Substitutions in a nanobody designed against cyanate hydratase

The target was cyanate hydratase, an enzyme that breaks down cyanate, and the sequence used may represent only one domain of it. The site was a mostly helical surface, with exposed leucines among polar residues and adjoining loops.

Target sequence: MISSREQVTQFILAEKVRRNLKWTEVASALGQSKEWVTAACLGQMQLTKPDAEQISLLFGLSDEACAWLQIAPHKSTSVIPSDPLLYRFYEVLGVYGPALKELIHEQFGDGIMSAWISQ

Starting nanobody (VHH): QVQLVESGGGSVQAGGSLRLSCAASGSTDSINLMGWFRQAPGKEREGVAALLVSLGITYYANSVKGRFTVSLDNAKNTVYLQMNSLKPEDTALYYCAAKLARRILPHKPSAYNYWGQGTQVTVSA

Co-folded model of the target and the binder:
Amino acid sequence: MISSREQVTQFILAEKVRRNLKWTEVASALGQSKEWVTAACLGQMQLTKPDAEQISLLFGLSDEACAWLQIAPHKSTSVIPSDPLLYRFYEVLGVYGPALKELIHEQFGDGIMSAWISQ
Amino acid sequence: QVQLVESGGGSVQAGGSLRLSCAASGSTDSINLMGWFRQAPGKEREGVAALLVSLGITYYANSVKGRFTVSLDNAKNTVYLQMNSLKPEDTALYYCAAKLARRILPHKPSAYNYWGQGTQVTVSA
């Protein structure tokens, strides 16, 4: 019985280690970008049914696990990660985030999310 | 541009074993899945086993799990189907197929681009 989306992520990570897979190899096999596949497998996004089925076929997931991939993930808004690499990304945004925001608004105004997403 | 040649079919008594081979030639680097299908008279072609070439991951129809094993010899570009504990219900024309597109659809015949001519497997009671 699977009681959380995190349990699916833990199973995927265990299978990745057991089979000695790299994220680039998983992405290539699925025909998806390595960034998308990694985020999807780490539980950072809700997957469509076809995409969840593809990941499930690759990692040997149950139908129950596949259904959990299709659930929108719960996201914490207040946790800064202790992992050194992830922490460095937060430091960069902490130092330069306000400056980048001001420069983006000056150049693009209200259309920023549309322009950013469409790239 | 991919040619597939099956071999190893024949007649066997129930409980026996056969090993089918599928030699691939041509532009084989682009193959995503190698699959085995079968078709009994009066029935639709059905997926039996498939192998994801890049990662060596295998897929099996429920009716053959634990009895059939698919494997790949990269050096010879040859896929094998080891069929053990054969039953009369396994009697069919067996086809090898190759799929180029990246989505994993191991048992969907319409997704496969190249097909062999087939090899007959007959299992007597």

Both chains are numbered sequentially, without an antibody numbering scheme. All structures and changes in binding described here were predicted by computation, and none was measured.

At the start, the binder's CDR2 placed L55 against target L21, A29 and L58, and I57 against target L58, while Y59 lay on target L57 and hydrogen-bonded to its backbone. In CDR3, R102 touched target G31 and R103 touched target Q54. Binder I104 sat among target L30, Q54, L57 and L58, its backbone hydrogen-bonded to Q54. Every substitution below was in the binder and was judged against the current lead, initially this design.

Round 1 tried I57Y/Y59L/R103L, and the predicted effect was strongly negative. The variant could not be placed reliably on the target, so only the old contacts offered clues. Leucine at 59 could not repeat the tyrosine's hydrogen bond, and a larger ring at 57 may have crowded target L58.

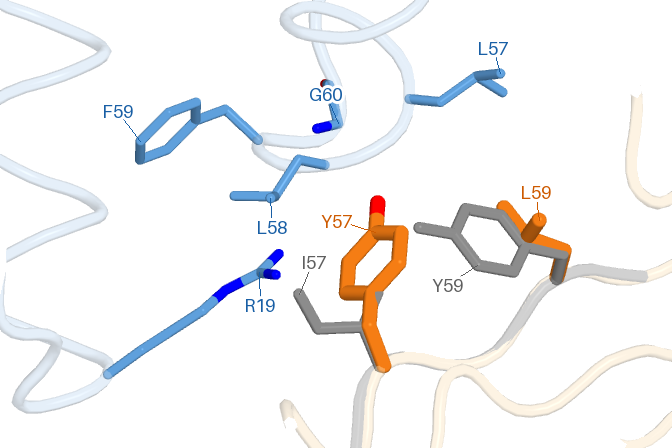
I57Y and Y59L laid onto the earlier pose near target R19, L57 and L58, with old side chains gray, new ones orange and target residues blue. Here and below, any dashes link polar atoms that lie close in one sampled model; a bond that most other predictions lack is treated as absent in the text.

In round 2, L55F/Y59L also had a large negative predicted effect. No dependable complex emerged. Both new residues were hydrophobic, but phenylalanine may have fitted poorly between target L21, A29 and L58, and the hydroxyl at 59 was again missing.

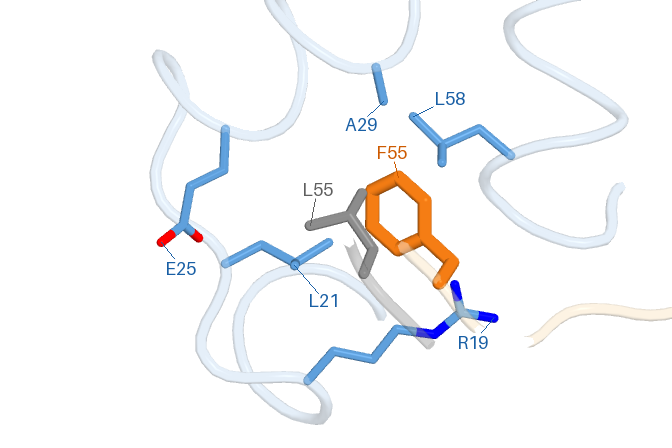
L55F beside target L21, A29 and L58.

Round 3 combined L55V/I57E/P106M, with a sharply negative predicted result. The binding position became uncertain. Valine shortened one side chain touching target L58 and glutamate put a charge on another, plausibly spoiling that nonpolar patch. Binder P106 had made no consistent contact.

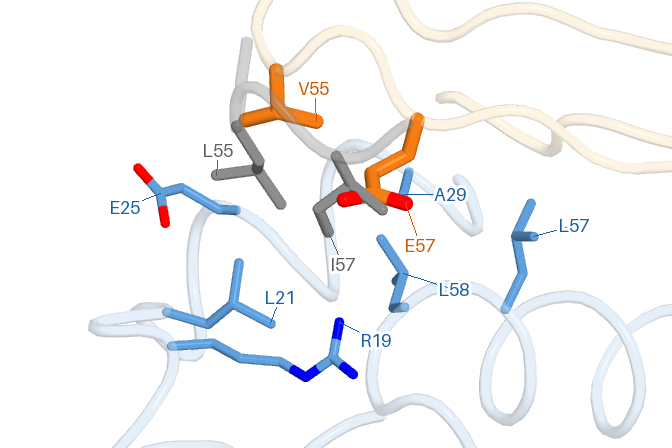
L55V and I57E near target L21, A29 and L58.

For L55G/L105E in round 4, the predicted effect was heavily negative. Glycine removed the whole side chain that had spanned target L21, A29 and L58. Since binder L105 had no regular contact, that loss was the likelier reason the complex no longer settled, though the two changes were not separated.

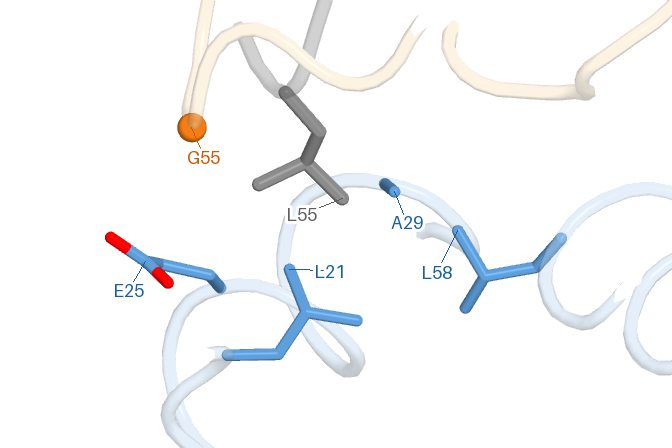
L55G facing target L21, A29 and L58.

Round 5 introduced L52G/Y59K, and its predicted effect on binding was very negative. Binder L52, in CDR2, had only grazed target A29 but may have supported its own loop. Lysine at 59 replaced a flat ring on target L57 with a flexible, charged chain. The model found no clear placement.

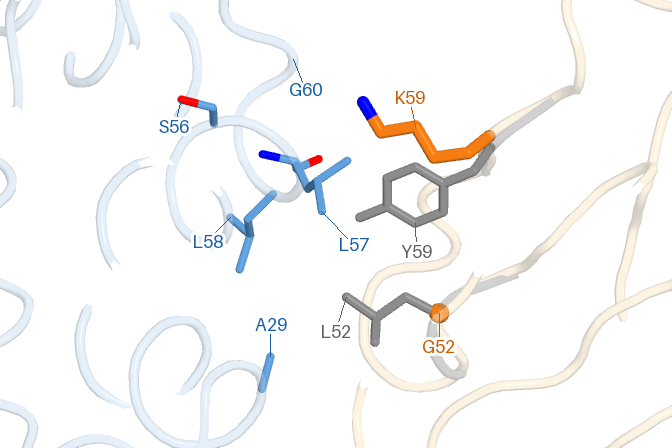
L52G and Y59K overlaid on the earlier pose, with target A29, L57 and L58.

L55H/R103S followed in round 6 and was strongly negative in the prediction. Histidine brought a polar ring to the leucine-lined spot held by L55, while serine was probably too short to reach target Q54 as arginine had. Either could explain why the modelled complex became unreliable.

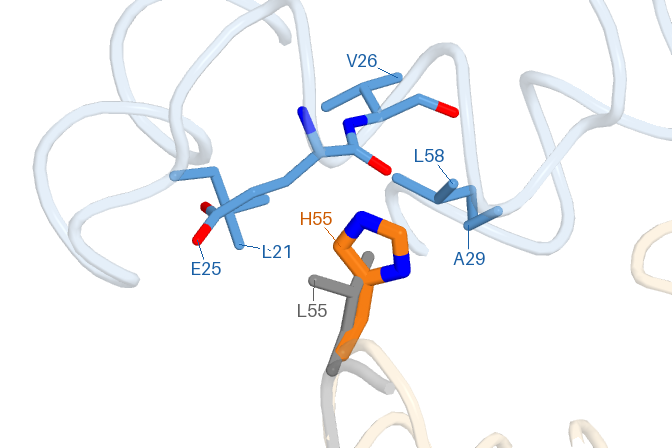
L55H set onto the earlier pose among target L21, A29 and L58.

Round 7 tested S54F/R102K, for a large negative predicted effect. Binder S54, in CDR2, had lightly brushed target A29, and a phenyl ring may have been too bulky there. Lysine kept the charge at 102 but lacked arginine's flat end group, which may have mattered near target G31. No trustworthy pose remained to check either idea.

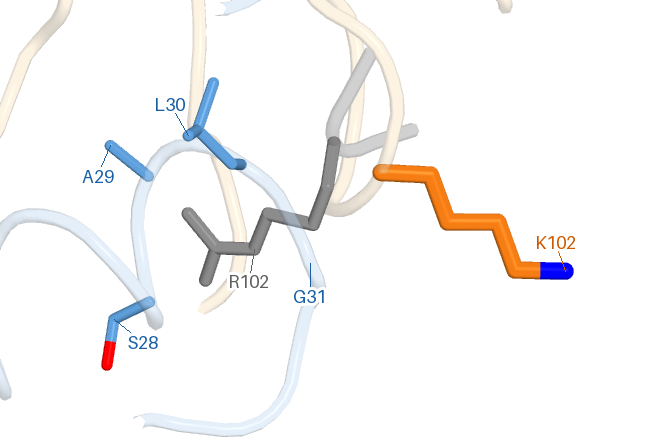
R102K next to target A29, L30 and G31.

In round 8, the prediction for L52F/R103L was markedly negative. Phenylalanine added bulk near target A29, and leucine offered only hydrocarbon to the polar target Q54. Either change might have upset the fit, and the binder's position was left unresolved.

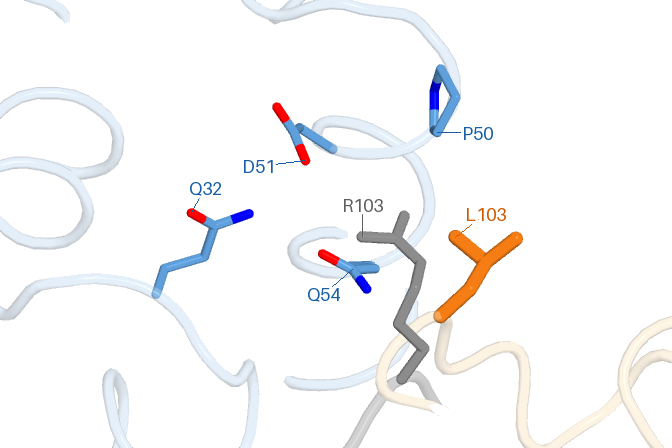
R103L near target D51 and Q54.

Round 9 tried L33M/R103K, and the predicted effect was positive. Lysine kept the contact with target Q54, suggesting that a long, basic side chain suited this polar edge. Position 33, in CDR1, had no stable target contact before or after. The contacts did not explain the gain, but both substitutions passed into the current lead.

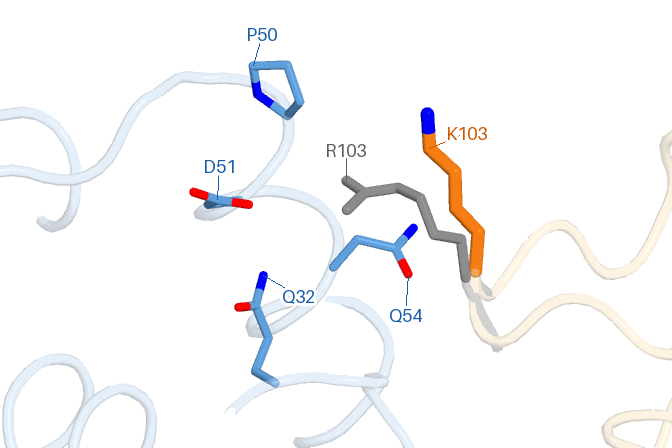
R103K near target D51 and Q54.

Against that lead, N32H/Y59Q in round 10 had a strongly negative predicted effect. Binder N32, in CDR1, had made only a glancing contact with target A29. Glutamine at 59 could still donate a hydrogen bond, yet the complex was poorly defined, hinting that tyrosine's ring and reach also mattered against target L57.

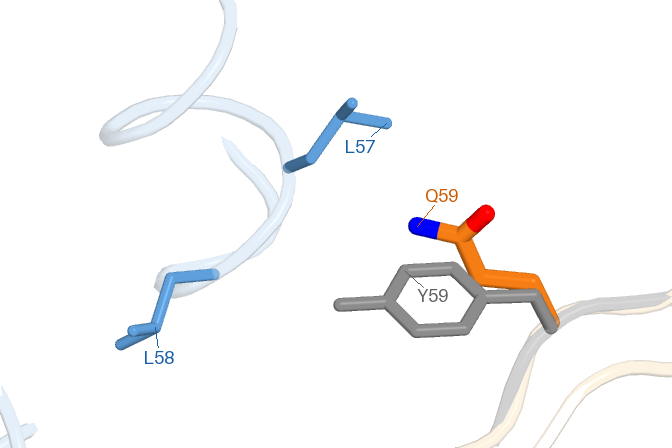
Y59Q superimposed on the earlier pose beside target L57 and L58.

Round 11 brought S54V/I57L/Y59N, whose predicted effect was severely negative. Valine added a branch near target A29, and leucine at 57 altered the shape meeting target L58. Asparagine, much shorter than tyrosine, was perhaps the greater disruption, but the pose was too uncertain to tell.

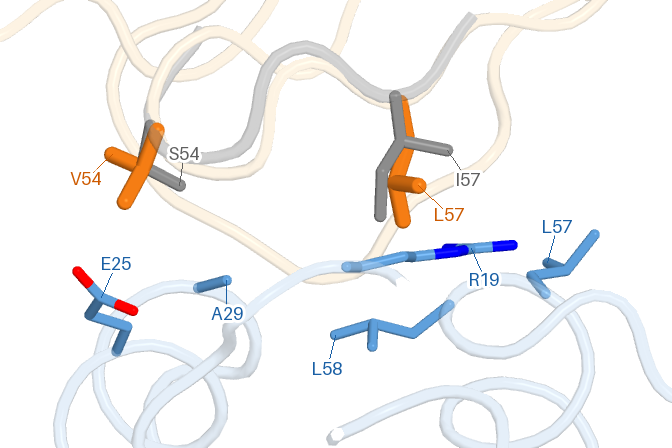
S54V and I57L laid onto the earlier pose near target A29, L57 and L58.

With S54L/Y59R in round 12, the prediction was again strongly negative. Arginine had the length and hydrogen-bond donors to reach the backbone of target L57, but it was charged and lacked an aromatic face. Leucine also enlarged position 54 near target A29. The variant had no convincing placement.

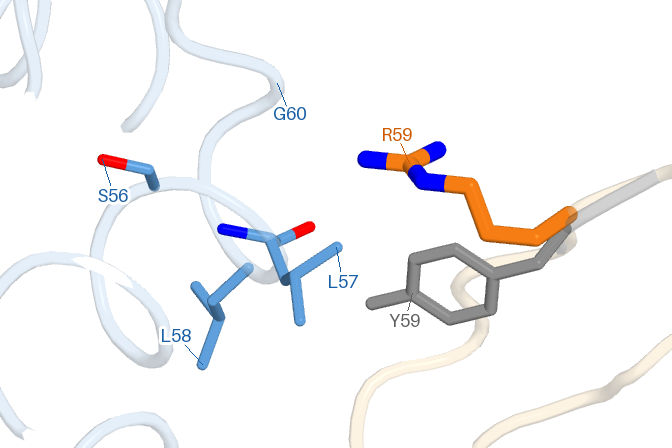
Y59R overlaid on the earlier pose by target S56, L57 and L58.

Round 13 paired S54N/I57D, giving a large negative predicted effect. Binder Y59 was intact, yet the complex still lost definition. Aspartate put a short, charged group where isoleucine had covered target L58, a plausible cause, although asparagine near target A29 could have contributed.

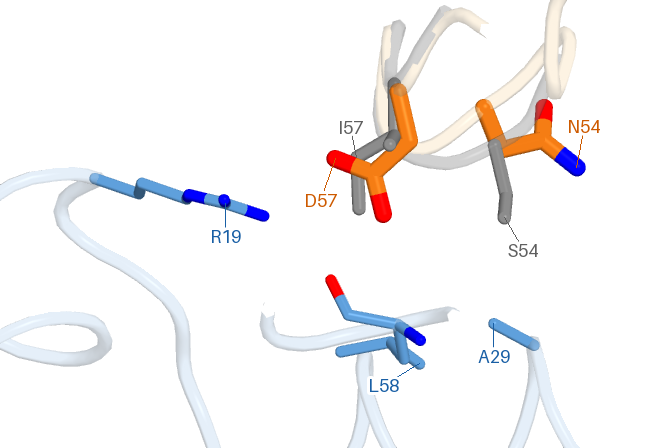
S54N and I57D placed on the earlier pose with target R19, A29 and L58.

G56D/K99L came in round 14, with a positive predicted effect. Neither position 56 in CDR2 nor 99 in CDR3 touched the target consistently, before or after. Elsewhere, binder L55 lost target A29 and now lay against L21, E25 and L58, while binder K103 lost its side-on contact with target Q54. These shifts did not account for the gain, which may have come from loop shape. Both substitutions joined the current lead.

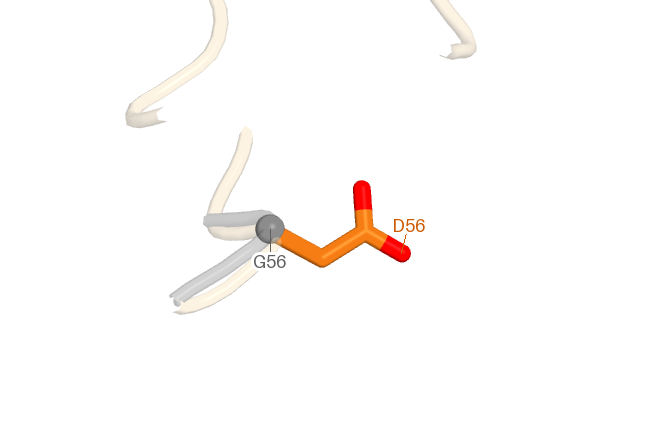
G56D, with no target residue close enough to be drawn.

Round 15 applied L55N/I57V/Y59R, and the predicted effect was deeply negative. Asparagine made position 55 polar, valine trimmed the side chain on target L58, and arginine displaced the ring on target L57. Together they probably stripped much of CDR2's nonpolar contact, and no reliable binding mode was found.

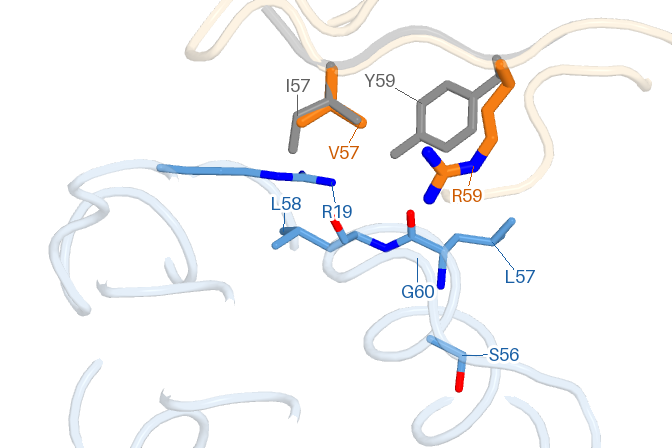
Y59R and I57V set onto the earlier pose near target R19, L57 and L58.

In round 16, the predicted effect of S54P/I104L/H107F was positive. Leucine at 104 preserved the contacts with target L30, L57 and L58 and the backbone hydrogen bond to Q54. Proline gave up serine's faint touch on target A29, and position 107 in CDR3 still made no lasting contact. Binder N32 gained a hydrogen bond to the backbone of target A29, and binder L52 gained contact with target L58. Proline may have stiffened CDR2 in a way the other replacements at 54 could not, but no substitution was isolated. All three entered the current lead.

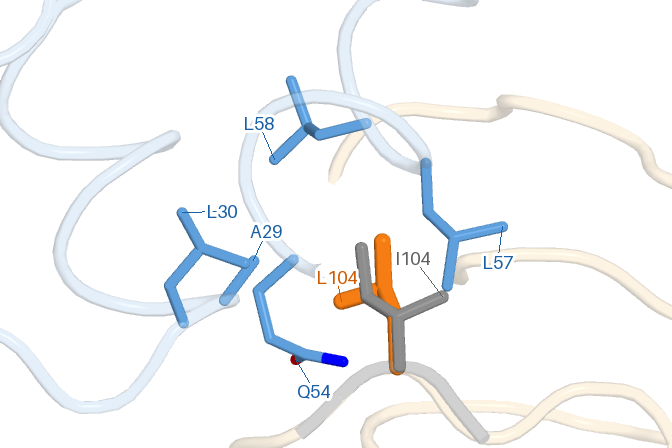
I104L among target L30, Q54, L57 and L58.

Round 17 tested R102Y/K103T/L104S, and the predicted outcome was strongly negative. In the current lead, binder R102 and K103 made backbone-to-backbone hydrogen bonds with target G31 and A29, respectively. Such bonds need no particular side chain but do depend on loop position. Serine at 104 removed the hydrophobic group among the target leucines, which may have unseated the loop, and the complex could no longer be modelled with confidence.

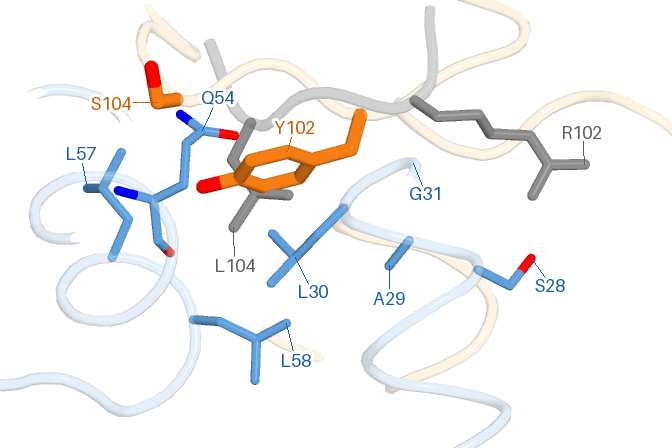
R102Y and L104S laid onto the earlier pose with target L30, G31, L57 and L58.

The best design was the round 16 lead, carrying L33M/S54P/G56D/K99L/R103K/I104L/H107F. Its predicted binding was far better than that of the start, although confidence in the modelled interface was only moderate.

Final nanobody: QVQLVESGGGSVQAGGSLRLSCAASGSTDSINMMGWFRQAPGKEREGVAALLVPLDITYYANSVKGRFTVSLDNAKNTVYLQMNSLKPEDTALYYCAALLARKLLPFKPSAYNYWGQGTQVTVSA

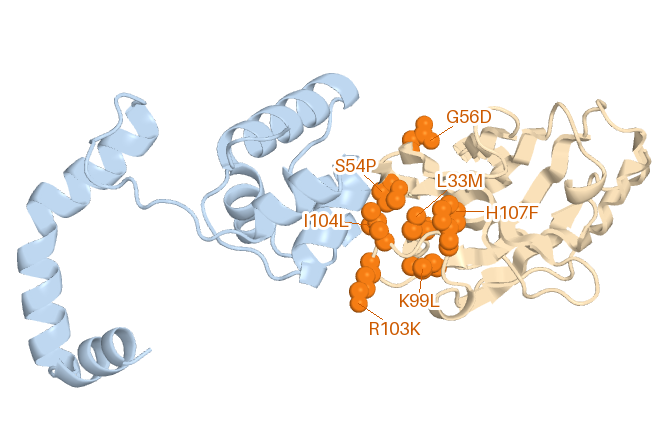
The whole final complex, with the target pale blue, the binder pale orange and the side chains that differ from the start as orange spheres.

Overall, the predictions favored close hydrophobic cover of the target's leucines. In the final model, binder L55 met target L21, E25, V26 and L58, binder I57 met target R19 and L58, and binder L52 met target A29 and L58. Binder L104 lay against target L30, L57 and L58, a position where isoleucine also served. Binder Y59 supplied both a ring and a hydrogen bond to target L57, which binder P106 also touched. Around this core, binder N32 bonded to the backbone of target A29, and the backbones of binder D56, R102, K103 and L104 bonded to target R19, G31, A29 and Q54, respectively.

The predictions therefore favored keeping leucine at binder positions 52 and 55, isoleucine at 57, tyrosine at 59, arginine at 102, a long basic residue at 103 and a branched hydrophobic one at 104. They argued against charged, polar, smaller or bulkier replacements for the aliphatic residues of the core, and against any loss of Y59. Because substitutions always came in groups, these preferences remain inferences. The predicted gains came from conservative swaps at the interface and changes at positions with little direct contact, with the hydrophobic core preserved.